# Minibinder design review: L-ectoine synthase

Target, L-ectoine synthase: MIVRTLEQARQSDRRVKADNWESVRMLLKDDNMGFSFHITTLYANKETPIHYQNHLESVYCISGEGEVETVADGEVHAIKPGTLYVLDKHDKHLLRAFSEMTVACVFNPPLNGKETHDENGVYPLEAETIME

Starting binder: QKKKLSKKQKRKRDRKYKRQARKLFRKLYGKDDKKFKEFLDEFATPKYSPFFRYKAALYYLEKKYAKKNQ

Co-folded model of the target and the binder:
């Protein structure tokens, strides 16, 4: 059984900060669940281009308001509490937060926790190629 | 018809949100297009798409206007 609180995880190296968001990795690849589970807070008035090439992502909005745009077709979907959106085709997208927005993110296959934010010239951690 | 919006269609969409944001800005702060431009540049950085900048400004102004009228 794995039990950890958001506060416990935030006080550890499971917390990762970027320019537009911070993420607390509640489950990672080494937890051996076949997926990773993250609580991500997107800062208000931020737009972030994201492309996970090696992971599918499911995103559930806990609080706040925003939208997601799929780059391939330019479709825009509103995000509010209770909204689920799923990047089921490795969709390149723009994630927009109008207010501070907290989401639960599930990745399959899981993230390993060694992804870095964009200060190294990589587009959001989600754009990195992950070795299996 | 799953193609992206044309550049012309995107400009038209973006102008719609800008007009809505300007209208609310004027209601709250008065008619001053220079101040509105400064608000947009300070509120949402020019590095973001015009679509996001105008919608984010509109979202903020709508919340502000709703509070004023309660």
């Amino acid at each position: 059984m794995i039990v950890r609180t958001l506060e416990q995880a935030r006080q550890s190296d499971r917390r990762v900060k970027a320019d537009n968001w911070e993420s607390v990795r509640m489950l990672l690849k080494d937890d051996n669940m076949g997926f990773s589970f993250h609580i991500t807070t997107l800062y208000a008035n931020k737009e972030t281009p994201i492309h996970y090439q090696n992971h599918l992502e499911s995103v559930y909005c806990i609080s706040g308001e925003g939208e997601v745009e799929t780059v391939a077709d330019g479709e825009v979907h509103a995000i509010k509490p209770g909204t689920l959106y799923v990047l089921d085709k490795h969709d390149k997208h723009l994630l927009r937060a109008f207010s501070e927005m907290t989401v639960a993110c599930v990745f399959n296959p899981p993230l390993n926790g060694k992804e870095t934010h964009d200060e190294n010239g990589v587009y959001p951690l989600e754009a990195e190629t992950i070795m299996e | 018809q799953k193609k992206k919006l044309s550049k012309k269609q995107k400009r038209k969409r973006d102008r719609k949100y800008k007009r809505q944001a300007r209208k609310l800005f004027r209601k709250l702060y008065g008619k001053d297009d220079k101040k509105f431009k400064e608000f947009l540049d300070e509120f949402a950085t020019p590095k973001y798409s015009p679509f996001f900048r105008y919608k984010a400004a509109l979202y903020y102004l709508e919340k502000k206007y709703a509070k004023k009228n309660q």

All structures and binding outcomes here are computational predictions, and none has been measured.

## 1. Y48Q+F52S

Y48Q+F52S ranks far worse than the starting design, the first incumbent. Binder Tyr48, in a loop, lies against target Lys46 and Glu47, while binder Phe52, in helix 3, contacts that pair plus Asn45, Arg96 and Phe98. With both rings replaced by polar groups, the mutant cannot be placed reliably. Lost packing is the likely cause, though the two effects cannot be separated.

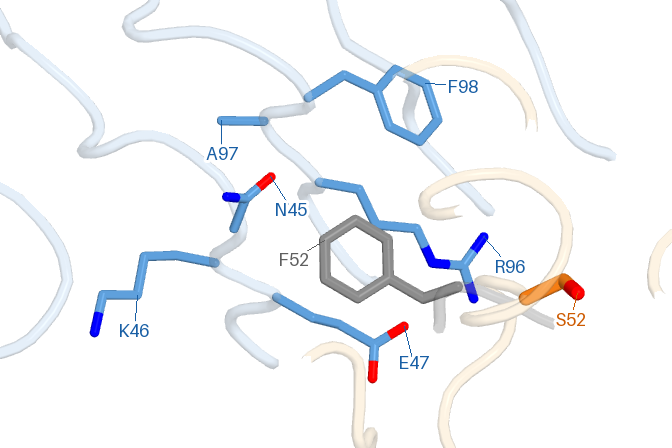
F52S overlaid on the incumbent's pose near target Glu47, Arg96 and Phe98, with the old side chain gray, the new one orange and target residues blue. Dashes in these pictures mark polar contacts in a single prediction; the description keeps to bonds found in a majority of the models.

## 2. F43L

F43L ranks far better and becomes the incumbent. At this position in binder helix 2, phenylalanine and leucine both rest against target Asn45. The smaller, branched side chain may fit there more comfortably, but the unchanged contact does not explain so large a gain.

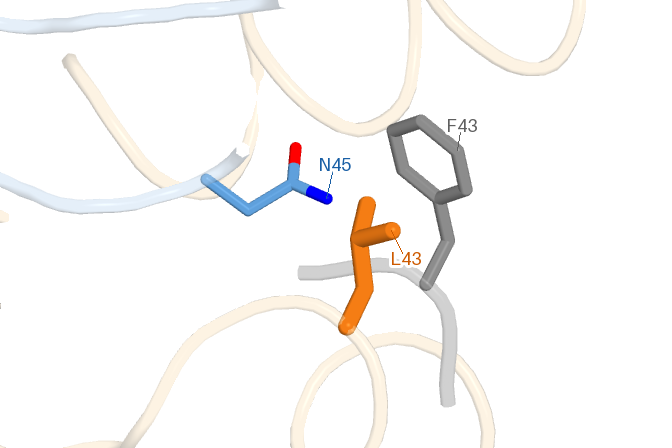
F43L beside target Asn45.

## 3. Y48Q+F51L

With Y48Q+F51L, the design ranks far worse than the incumbent. Binder Gln48 trades tyrosine's packing against target Lys46 and Glu47 for a hydrogen bond to Asn45. In binder helix 3, Phe51 covers target Val76 and Arg96, whereas leucine only grazes Glu69 and Arg96. Binder Lys55 also comes near the like charge of target Arg96. A further hydrogen bond, from binder Tyr59 to target Glu65, apparently fails to compensate.

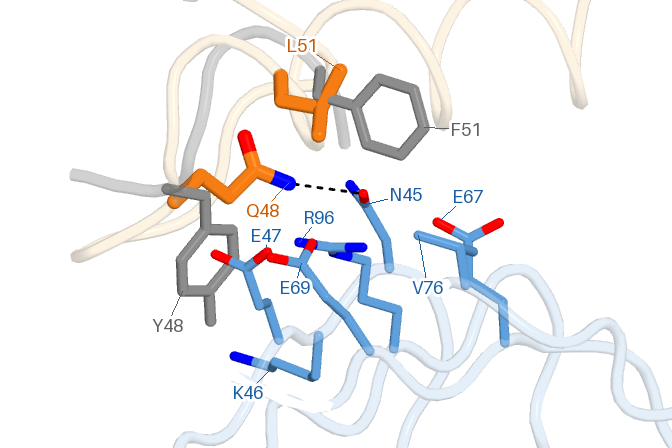
Y48Q+F51L among target Asn45, Lys46, Glu47, Val76 and Arg96.

## 4. S49Y+K55H

The S49Y+K55H mutant ranks far worse. In the incumbent, loop residue Ser49 hydrogen-bonds to target Glu47 through both backbone and side chain. Binder Lys55, in helix 3, forms a salt bridge with target Glu67 and leans on Phe98. The mutant has no dependable pose: tyrosine may be too bulky for the loop, and the shorter, mostly neutral histidine may lose the salt bridge.

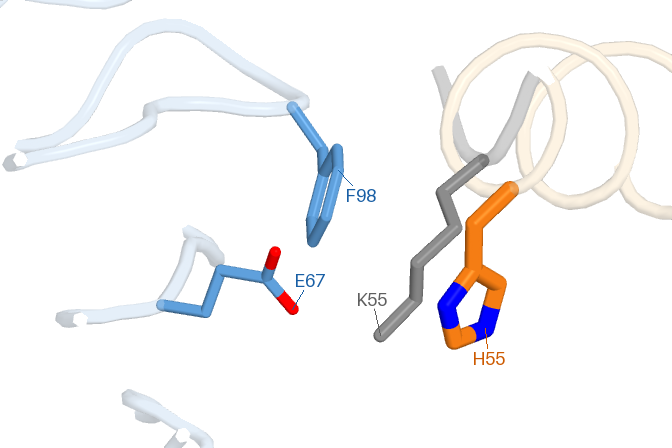
K55H overlaid on the incumbent's pose, with target Glu67 and Phe98.

## 5. K55Y

K55Y alone ranks far worse. Tyrosine could in principle pack against target Phe98, but it offers no positive charge to target Glu67. The binder's placement becomes uncertain, suggesting that lysine's salt bridge helps anchor it.

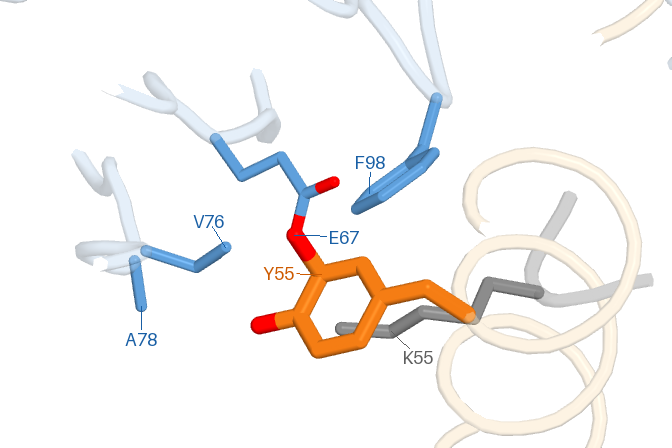
K55Y near target Glu67, Val76, Ala78 and Phe98.

## 6. K4R+F51W

K4R+F51W ranks worse than the incumbent. Binder loop position 4 keeps its contact with target Asp73, while binder Trp51 retains target Arg96 but loses Val76. The pose shifts: binder Tyr48 leaves target Lys46 and Glu47 for Pro49, and binder Ser49 gains a hydrogen bond to target Arg96. The larger ring may drive this rearrangement, although neither mutation is tested alone.

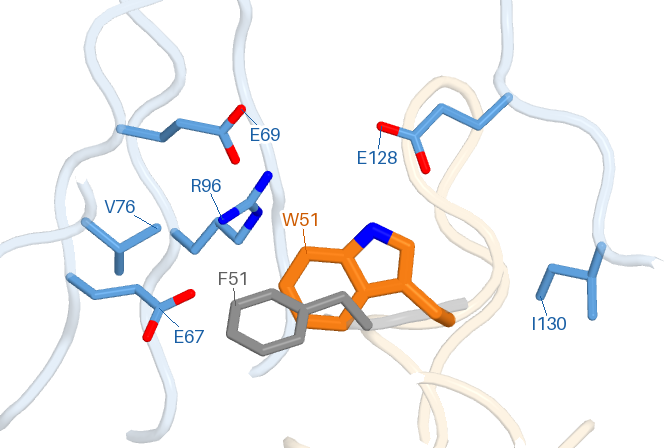
F51W with target Glu67, Glu69, Val76 and Arg96.

## 7. Y48L+K55R

Combining mutations as Y48L+K55R gives a far worse rank. No convincing complex remains to preserve binder Tyr48's packing against target Lys46 and Glu47, or binder Lys55's bridge to target Glu67. Arginine keeps the charge but changes its reach and shape, while leucine removes an aromatic face. Either could be responsible.

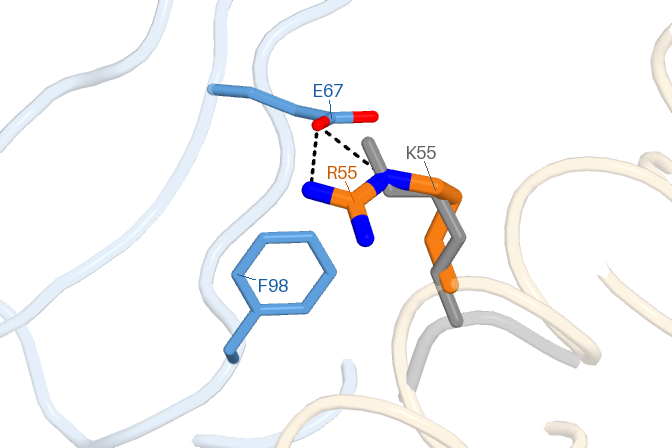
K55R beside target Glu67 and Phe98.

## 8. A56T

A56T ranks far worse. Binder Ala56, in helix 3, sits against target Phe98, and with threonine the docking is unresolved. The space probably suits little more than a methyl group, and a beta-branched residue is also less favorable in a helix.

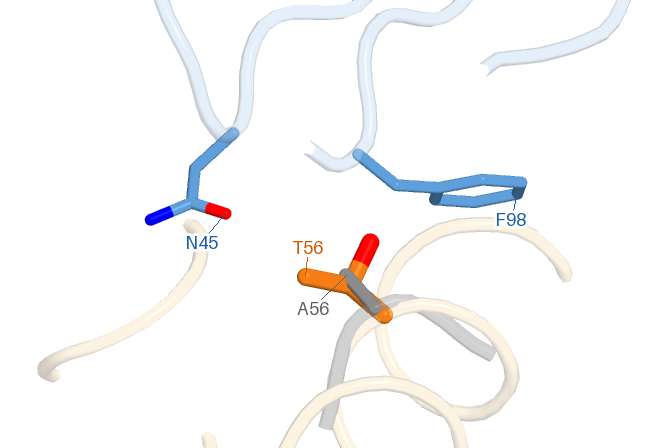
A56T near target Asn45 and Phe98.

## 9. F52M

The single mutation F52M ranks far worse. Binder Met52 still reaches target Asn45, Lys46, Glu47, Arg96 and Phe98, losing only Ala97. Such similar contacts suggest that the quality of packing matters: a flexible chain may not fill this site as a flat, rigid ring does.

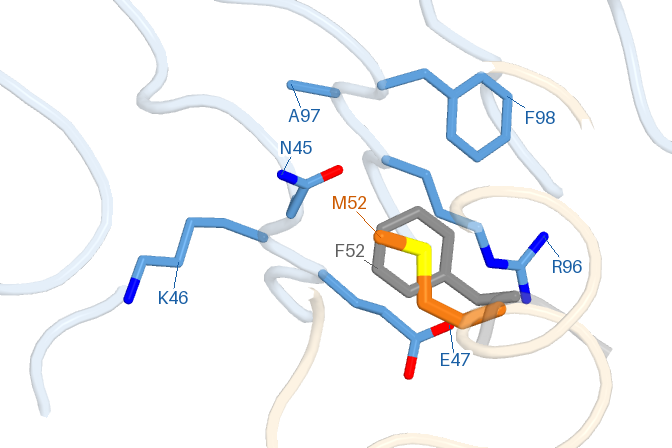
F52M among target Asn45, Lys46, Glu47, Arg96, Ala97 and Phe98.

## 10. F51N

With F51N, the binder ranks far worse. The short, polar asparagine makes no lasting contact where phenylalanine covers target Val76 and Arg96. Binder Tyr48 also loses target Lys46, and binder Lys55 approaches the positive charge of target Arg96. The ring therefore seems both to supply packing and to keep its neighbors positioned.

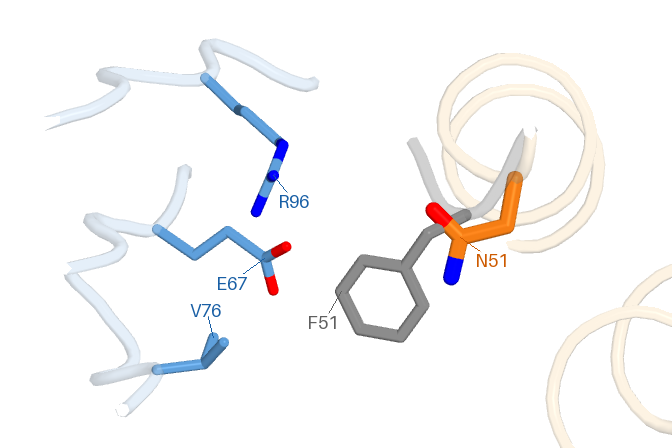
F51N with target Glu67, Val76 and Arg96.

## 11. K2F+S49E

K2F+S49E ranks far worse. Binder Lys2, in a loop, only brushes target Asp73, whereas binder Ser49 hydrogen-bonds to target Glu47. Glutamate would put a negative charge beside that carboxylate, which could explain why no reliable pose emerges. A contribution from K2F cannot be excluded.

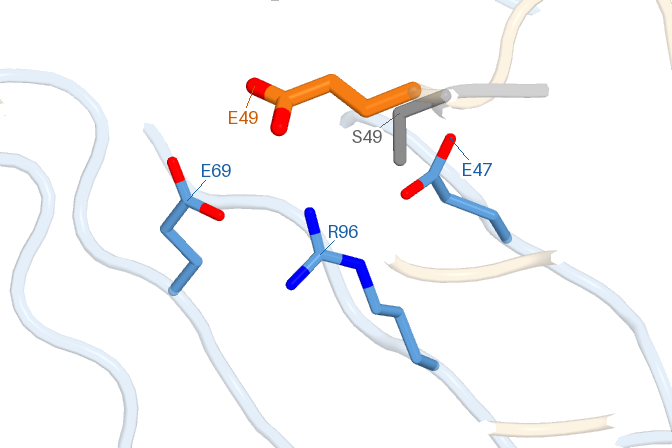
S49E overlaid on the incumbent's pose, with target Glu47, Glu69 and Arg96.

## 12. T45S+Y60T

T45S+Y60T ranks better, and both mutations join F43L in the incumbent. Binder loop position 45 has no persistent target contact before or after. In helix 3, binder Thr60 lightly touches target Asn45, where tyrosine has no steady partner. Elsewhere, binder Lys2 gains a salt bridge to target Glu75. The benefit may be indirect and cannot be assigned to either mutation.

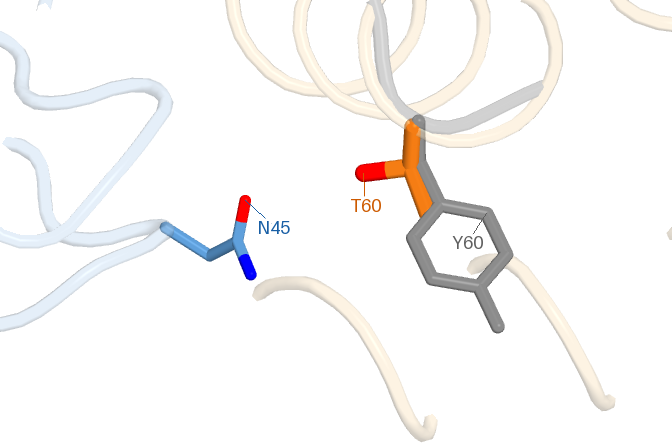
Y60T beside target Asn45.

## 13. Y48D+K55G

Against the new incumbent, Y48D+K55G ranks far worse. Aspartate replaces the ring lying on target Lys46 and Glu47 with a charge that Glu47 may repel. Glycine removes the side chain that meets target Glu67 and Phe98, and may loosen helix 3. Either change could account for the poorly defined complex.

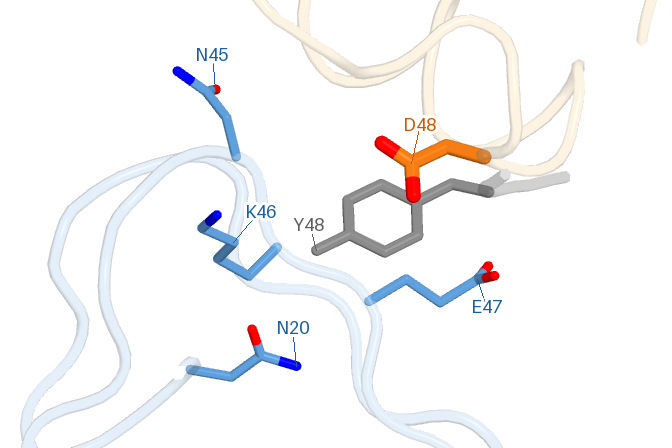
Y48D near target Asn20, Asn45, Lys46 and Glu47.

## 14. K55E

Reversing a charge with K55E ranks far worse. The binder's salt bridge to target Glu67 would become a pairing of like charges, and no trustworthy placement is found. Together with K55Y, this supports a need for positive charge here.

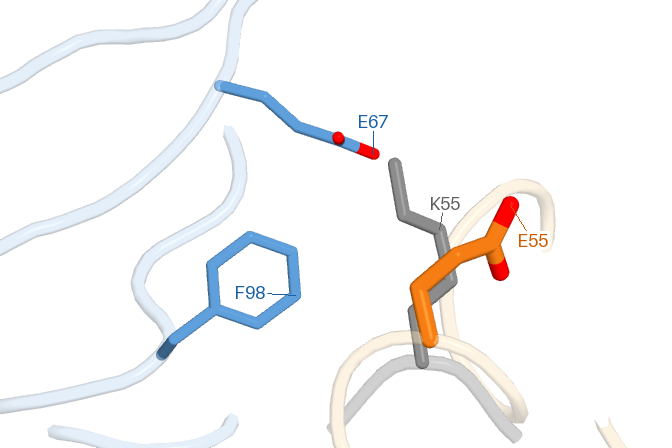
K55E overlaid on the incumbent's pose, with target Glu67 and Phe98.

## 15. D14N

D14N ranks better and is carried forward. In binder helix 1, Asp14 has no regular target contact, while Asn14 just reaches target Glu128. The pose shifts, bringing binder Leu5 against target Gly74 and binder Arg13 into a salt bridge with target Glu69, albeit near the like-charged Arg96. Removing a negative charge plausibly eases the helix's approach to this acidic surface.

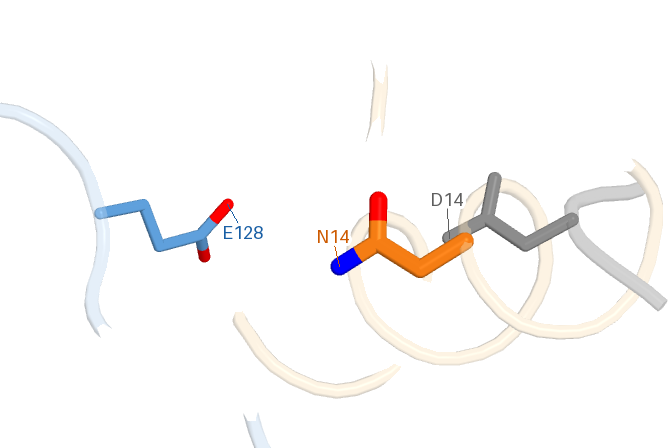
D14N beside target Glu128.

## 16. A44S

A44S ranks about the same, so the incumbent stays. Alanine and serine both skim target Asn45 from this binder loop, and the added hydroxyl finds no new partner on the target.

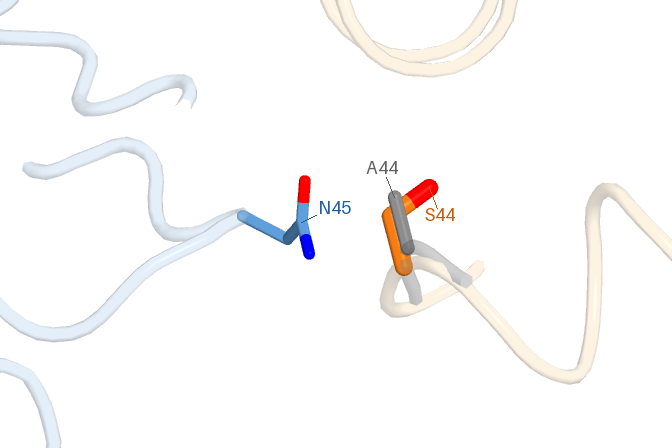
A44S beside target Asn45.

## 17. K3Q

K3Q leaves the rank essentially unchanged and is not kept. Either side chain at this binder loop position makes only glancing contact with target Ala72 and Asp73, so the charge appears to contribute little.

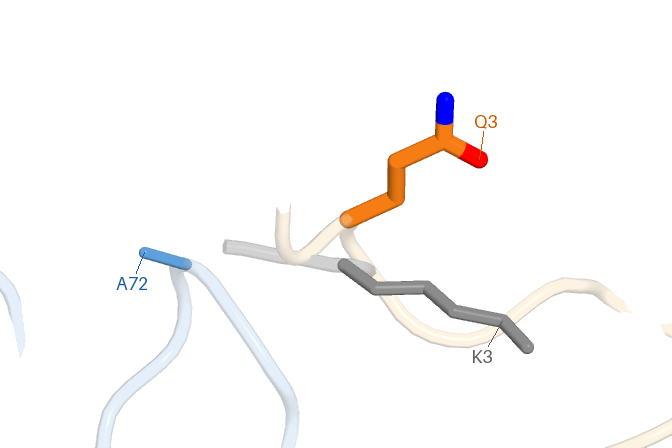
K3Q near target Ala72.

## 18. Y48N

The Y48N mutant ranks worse. In the incumbent, Tyr48 hydrogen-bonds to target Asn20 as well as packing against Lys46 and Glu47. Asparagine only grazes target Asn45 and Glu47. This isolated change suggests that a small polar group cannot replace tyrosine's reach and broad surface.

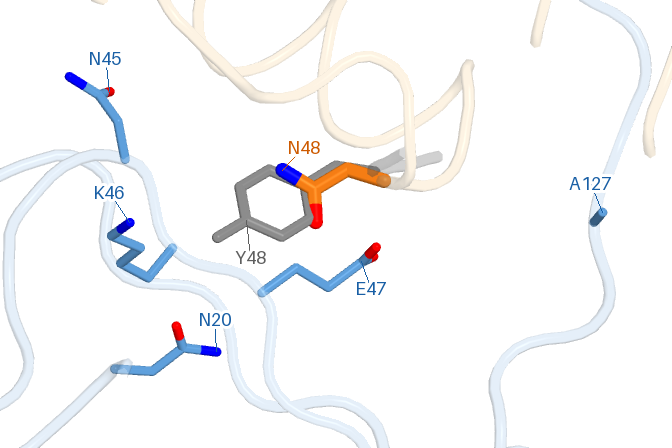
Y48N among target Asn20, Asn45, Lys46, Glu47 and Ala127.

## Final design and target preferences

The best design is the mutant from section 15, carrying D14N+F43L+T45S+Y60T. It ranks far better than the start, and its interface is predicted with confidence.

Final binder: QKKKLSKKQKRKRNRKYKRQARKLFRKLYGKDDKKFKEFLDELASPKYSPFFRYKAALYTLEKKYAKKNQ

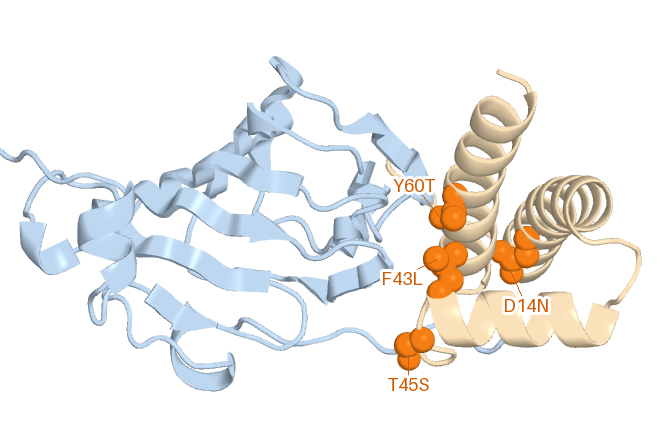
The whole final complex, with the target pale blue, the binder pale orange and side chains that differ from the start as orange spheres.

The predictions favor an interface built on binder helix 3 and the loop before it. Three aromatic residues supply much of the packing: Tyr48 against target Lys46 and Glu47, Phe51 over target Val76 and Arg96, and Phe52 between target residues 45–47 and Arg96 and Phe98. The binder also does best with a small Ala56 against target Phe98 and with Lys55 paired to target Glu67. Binder Ser49 appears well matched to target Glu47, although it is only mutated alongside other positions. Binder Tyr59 contacts target Glu65 and Phe98 but is untested.

Around this core, predicted binding benefits from leucine at binder position 43, neutral asparagine at 14 near target Glu128, and Ser45 with Thr60 as a pair. Binder positions 3 and 44 tolerate the mild changes tried. The predictions argue against replacing the core rings with flexible or small polar side chains, adding bulk at position 56, removing the positive charge at 55, or pointing acidic residues at target Glu67 and, less certainly, Glu47.